# Editing a minibinder against MORN repeat-containing protein 4

The binder covered a long stretch of β-strands and loops on MORN repeat-containing protein 4 from Neoptera, a surface of aromatic patches interspersed with charged side chains. The 75-residue design laid its first helix along this surface, continued through a loop into a strand paired with the target, and added two more helices.

Target sequence: MDDYEDSQQQQSGGRGGGVAASSSTGAIKVGGWRYEDGTRYIGEWNQRGMKHGIGHLLFADGTRYDGQFCEGLSHGLGCMWFADGAKYEGEFMNGWFHGFGIFWRSDGMKFEGEFRGGKIWGHGLVTFKDFSHGFPRNEGFFQDCRLLRKRRCPEIVQKAQKCALMARSQCDHPY

Starting binder: MSDLESFLREISEYAREKFGEQMAAIAGEPPPDLDDNTIEVDPATAAELRRLLRKFPPEDRRIALRILRLFAERQ

Predicted starting complex, target first:
């Protein structure tokens, strides 16, 4: 039950391979770009012209991402602010929420737990906007937009909280 | 139709439709001309440049980077 989460976390416990491979001694390209749809990026680039490393992305609809990129896609730790006030803090892979993270809806309802390929898939905890977890408690294994098995999973919730905090620390610059 | 099921479905919509599709669209673009739009710096300077450049309007960032590149090339 918990070997997938632990394996994922340990295997992904750091930098993307490209960043680790050369960044300690090499120069970093830094700059901005405006895409045709009005989306704007400012941050680091690899030598092939792909977003790579730390960056800030502002989509045309006002949605924003601050975090790590690998080969043009969000990857690693990051924070996402949607135009309507929803938020995600945690792990990304290949442009998806993937790994441990916390999602907040604009009204404060949240999920803390595991994501795969942009879907909730794994263990976690739902907190409603009144700060309760519901009765019976909405904690356990989630898949296909449902809680399939109720089970306390404090280790998973703590990993999500840690990843969200790490992602937010990386983004905790004014503006 | 429960509040819980609706919330969980919304998360997938945010992750895949509102974010994933927009990210995929720009990730497929050809690389920009980095010579005109970036400068090369060490990692510590890169972090400070990112913070400073976020304070500028987008139109001023391009000019600021060109000025910095010209200065750096004269060193």

All structures and binding outcomes here were computed rather than measured. Each mutant was built on and compared with the baseline, the best design so far. Edits came in groups, so their individual effects could only be inferred. Residues belong to the binder unless marked as the target's.

## L8F, F19Y and P58D

Swapping in L8F, F19Y and P58D gave a stronger predicted binder, which became the baseline. In the first helix, F8 reached the target's hydrophobic I120 and V126, while Y19 hydrogen-bonded to target S74. In the third helix, D58 formed salt bridges with target R34 and R40. Both packing and charge pairing plausibly helped.

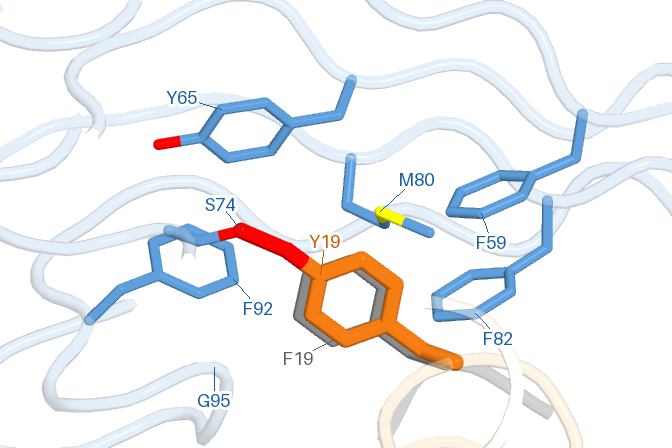
F19Y near target S74, M80 and F92, with the old side chain gray, the new one orange and target residues blue. Dashes in these pictures mark polar contacts in a single prediction; the text counts only contacts that most of the models share.

## L34P, E40D and D58P

Predicted affinity for the L34P, E40D, D58P mutant fell sharply. Loop residue 34 lost target W45, and restoring P58 removed the bridges to target R34 and R40. The shorter D40 still paired with target K29, making the prolines likelier causes.

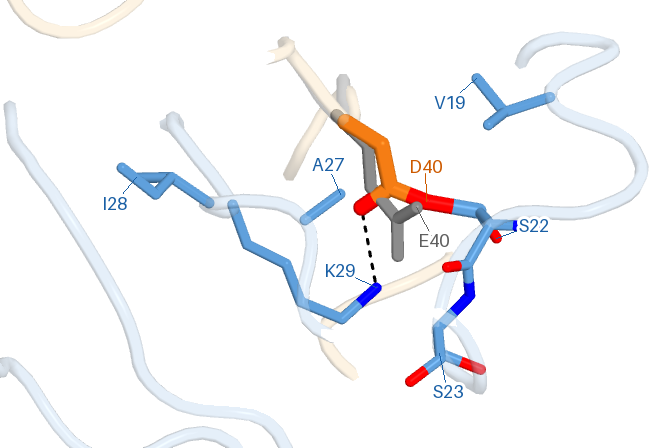
E40D beside target A27 and K29.

## F8R, A15L and L53Y

With F8R, A15L and L53Y, the binder was expected to bind far less avidly than the baseline. R8 gave up most of the ring's hydrophobic contacts and brought positive charge near target R146, probably a costly combination. L15 kept alanine's partners, and Y53 met target I42.

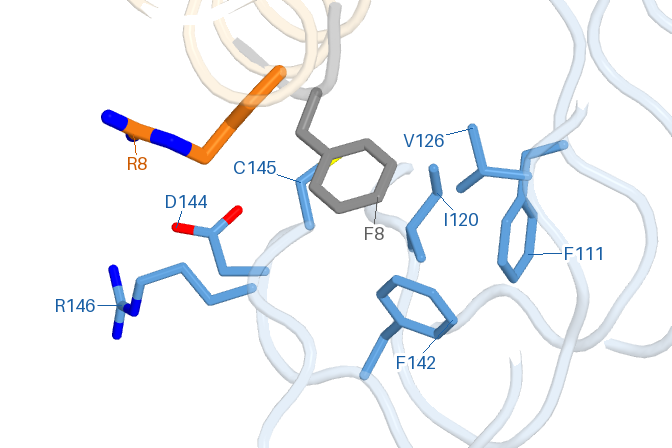
F8R among target I120, F142 and R146.

## I11Y, P32S and A46L

For I11Y, P32S and A46L, modelled binding worsened greatly. Y11 touched more target residues and L46 reached target E44, but the binder shifted, perhaps to accommodate the tyrosine. S32 also lost proline's packing against target W33 and W45.

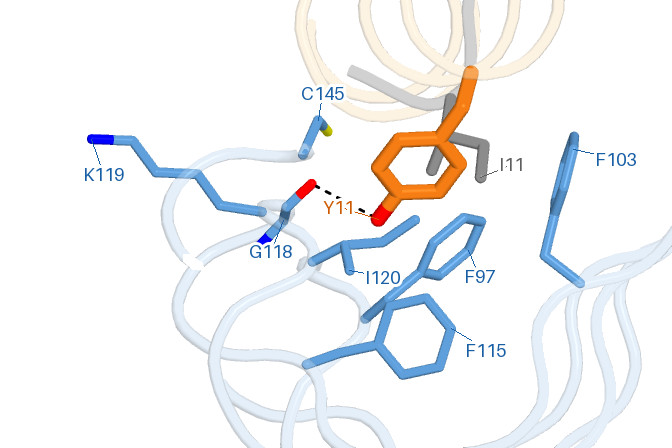
I11Y among target F97, F103 and I120.

## R16L, K18L and R54N

In the R16L, K18L, R54N mutant, predicted recognition of the target was poorer. Both leucines found hydrophobic partners, but position 18 lost its salt bridge to target D84, and position 54, in the second helix, lost those to target D66 and D172. The new packing apparently could not compensate.

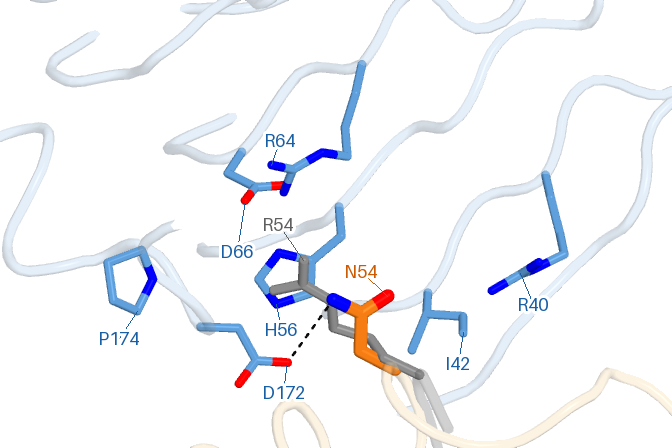
R54N near target H56, D66 and D172.

## E29K, R54N and F56D

E29K, R54N and F56D: a much worse predicted binder. K29 removed a negative charge near target E36 and D37 but nearly let go of target Y35. N54 again lacked arginine's salt bridges, and loop residue 56 lost its backbone hydrogen bond to target R40.

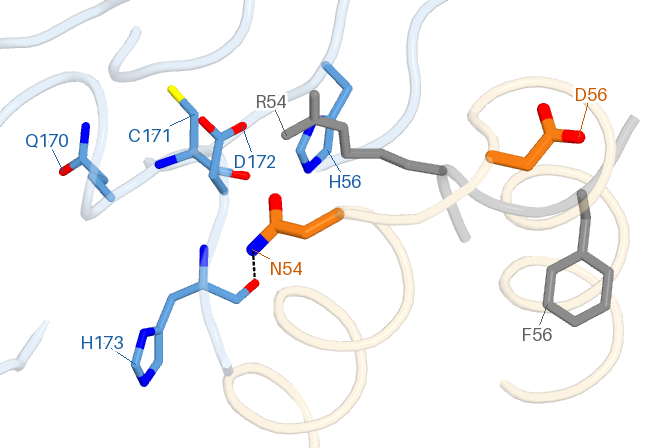
R54N and F56D, with the old binder overlaid on the new pose and target H56, C171 and D172 drawn.

## L4K, I11L and P32Y

Introducing L4K, I11L and P32Y weakened predicted binding. K4 traded target V126 for target F128 and N138, while Y32 held target W33 but lost target W45. L11 preserved isoleucine's hydrophobic contacts and added target F115, so it seemed the least disruptive edit.

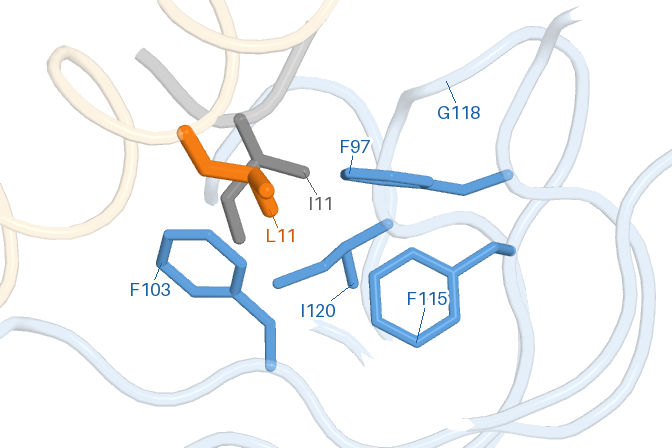
I11L among target F97, F103 and F115.

## F7Y, Y19W and N37F

Computed affinity went down with F7Y, Y19W and N37F. Y7 hydrogen-bonded to the target backbone but lost target K110 and F111. The bulkier W19 bonded to target G95 instead of S74. In the loop, F37 gained packing but lost the backbone hydrogen bond to target G32.

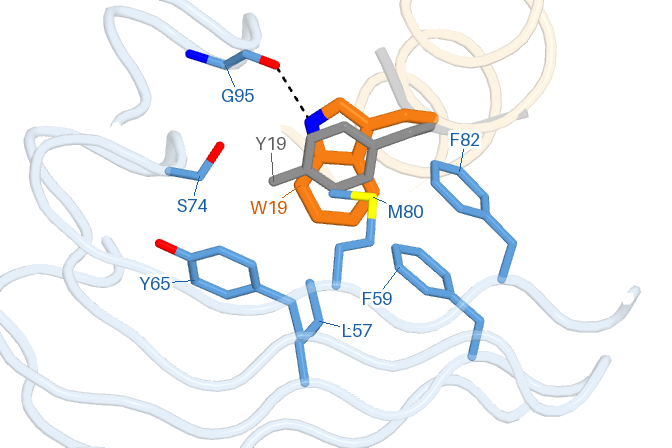
Y19W near target S74, M80 and G95.

## Y19H, L34V and N37F

The binder with Y19H, L34V and N37F was predicted to bind less tightly than the baseline. H19 kept the bond to target S74, but its smaller ring lost target F59 and F92. V34 retained leucine's partners. F37 again lacked the backbone bond to target G32, another possible cost.

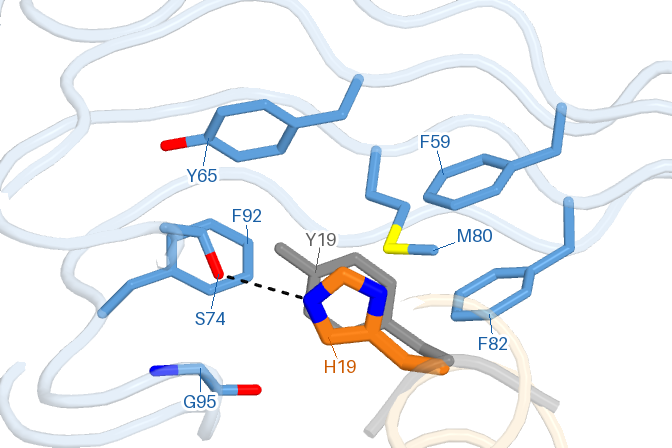
Y19H near target F59, S74 and F92.

## A15V, T38I and F56Y

With A15V, T38I and F56Y, modelled binding deteriorated sharply. V15 lost target F97 and G118, suggesting that a β-branched side chain fitted poorly there. In the strand, I38 lost target G31 and W45, and Y56 made no lasting contact.

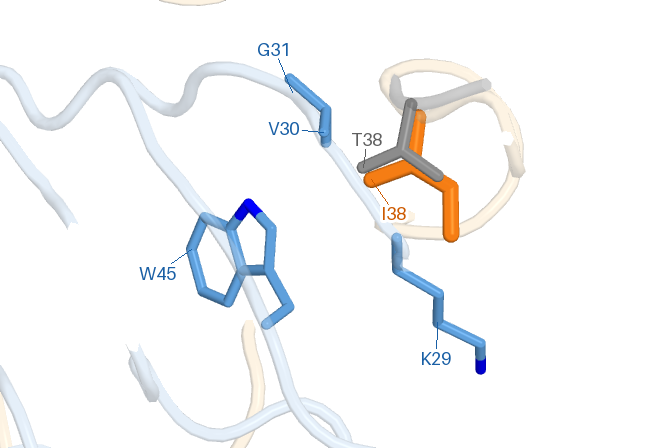
T38I beside target V30, G31 and W45.

## Y19F, I39M and R61Q

In the Y19F, I39M, R61Q mutant, predicted recognition was about equal to that of the baseline, which was retained. F19 kept aromatic packing without the bond to target S74, suggesting the hydroxyl was dispensable. M39 preserved the pairing with target V30, which used only backbone atoms, and Q61 moved from target G32 to I42.

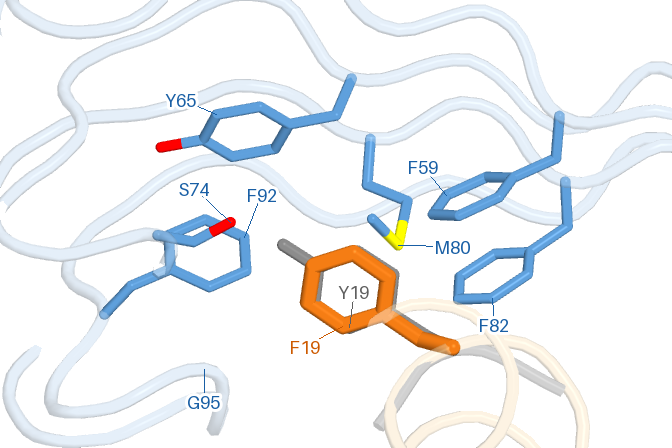
Y19F near target F59, S74 and M80.

## F8H, L49N and R50S

F8H, L49N and R50S: a far weaker binder in the prediction. The more polar H8 bonded to the backbone of target C145 but lost target V126. In the second helix, N49 left target V30, and the short, neutral S50 lost the salt bridge to target E44 and most nearby packing.

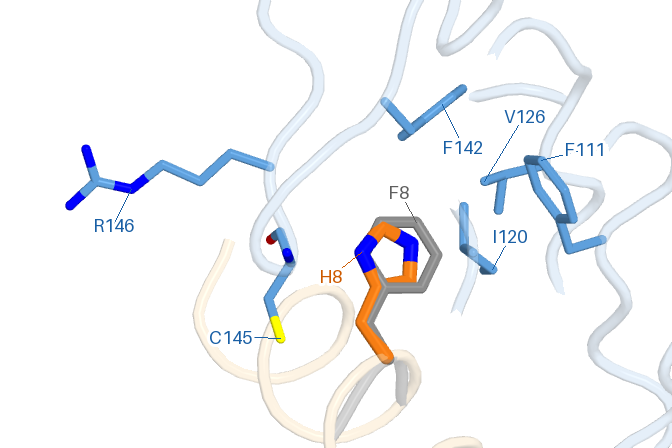
F8H among target V126, F142 and C145.

## D3E, E40K and L53I

Swapping in D3E, E40K and L53I left a weaker predicted binder. The longer E3 formed a salt bridge with target R105, but reversing the charge at strand position 40 broke the one with target K29, a plausible cause. I53 found no stable partner.

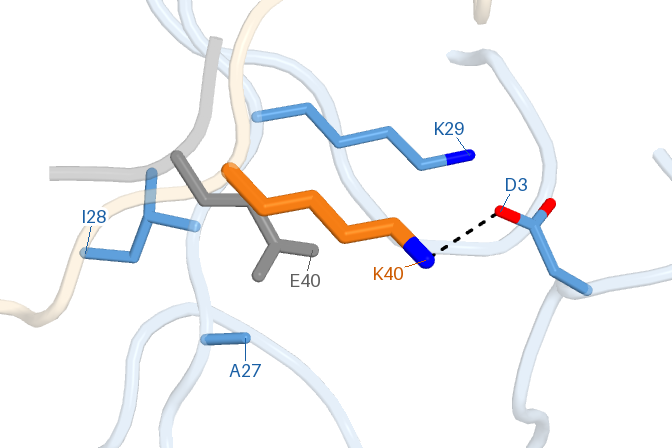
E40K beside target A27 and K29.

## P32F, L53I and R61Y

Predicted affinity dropped for the P32F, L53I, R61Y mutant. F32 kept target W33 and W45, I53 met target I42, and Y61 exchanged target G32 for R34. These local contacts did not explain the decline, although I26 and E29 lost packing elsewhere.

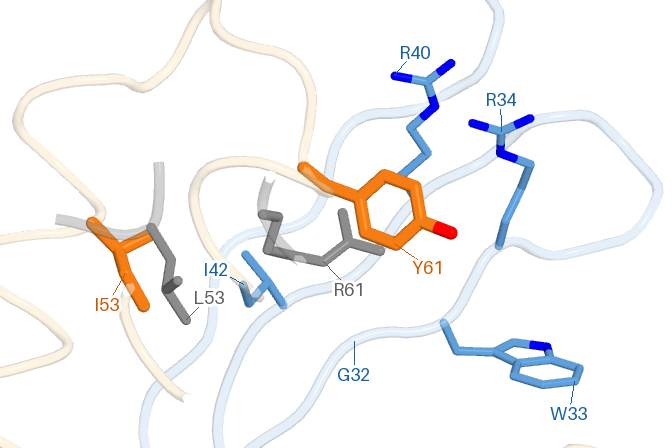
R61Y and L53I near target R34 and I42, with the old binder overlaid on the new pose.

## L34Y, L53I and R61V

The binder carrying L34Y, L53I and R61V was expected to bind much less avidly. Y34 left the site formed by target K29, W45 and G49 for target W33, perhaps because its ring was too large. I53 and V61 both rested against target I42.

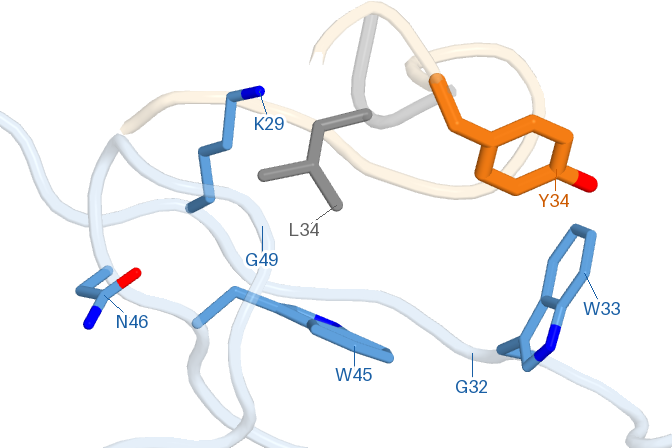
L34Y near target K29, W33 and W45.

## A15G, Q22K and A24R

With A15G, Q22K and A24R, modelled binding improved, and these first-helix edits joined the baseline. G15 formed a backbone hydrogen bond with target F97, possibly because losing the methyl group allowed a closer approach. Where A24 had been unengaged, R24 lay against target W96 and bonded to the backbone of target N94. K22 kept glutamine's contact with target F59.

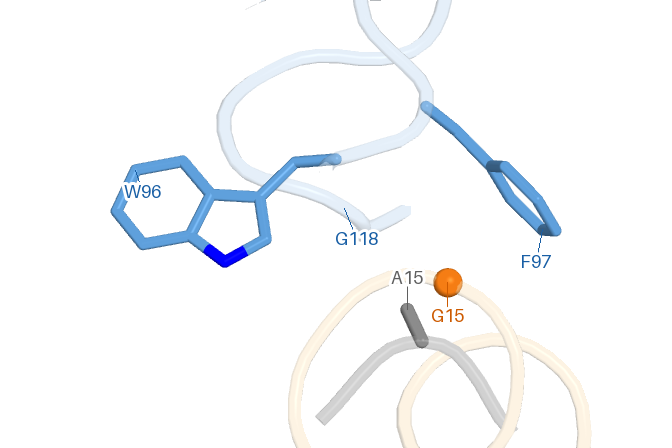
A15G beside target W96, F97 and G118.

## S12P, R16Q and A46R

In the S12P, R16Q, A46R mutant, predicted recognition was far poorer than in the new baseline. R46 gained a salt bridge to target E44, but Q16 lost packing against target G118 and K119, and the binder shifted. P12 touched target K119 yet may have distorted the first helix, since proline lacks a backbone NH.

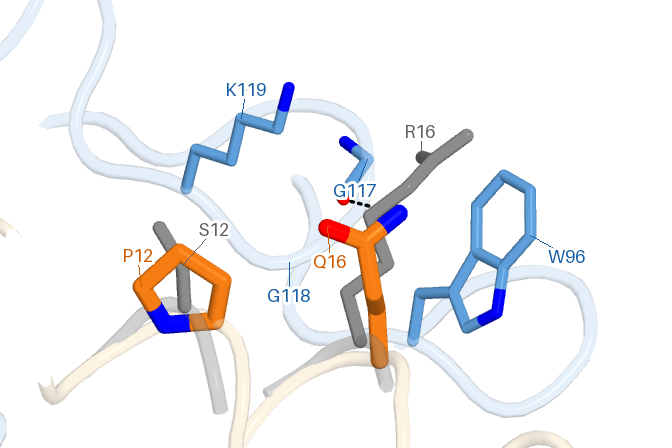
R16Q and S12P near target W96, G117 and K119.

## What the target wants from a binder

The best design carried L8F, A15G, F19Y, Q22K, A24R and P58D, and was predicted to bind far better than the start.

Final binder: MSDLESFFREISEYGREKYGEKMRAIAGEPPPDLDDNTIEVDPATAAELRRLLRKFPDEDRRIALRILRLFAERQ

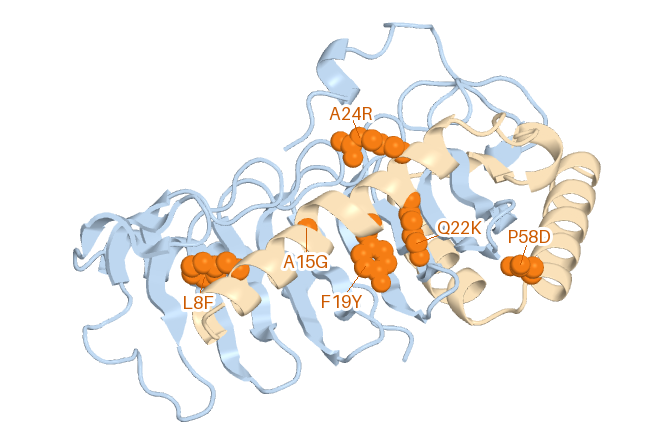
The final complex, with the target pale blue, the binder pale orange and side chains that differ from the start as orange spheres.

Along the first helix, the predictions favored a hydrophobic face: phenylalanine at 7 and 8, isoleucine at 11, and tyrosine or phenylalanine at 19. Glycine at 15 and arginine at 24 were favored as part of one group of edits. In the loop and strand, the best design kept compact P32, L34 and T38 against target W45, with backbone pairing through 39 and 41. Elsewhere, the predictions favored complementary charges: E40 with target K29, R50 with target E44, R54 with target D66, and D58 with target R34 and R40.

They disfavored mutants that removed those salt bridges, put polar residues at 8, enlarged 15, placed tyrosine at 11 or 34, or introduced proline at 12. Because no edit was tested alone, each preference remained an inference.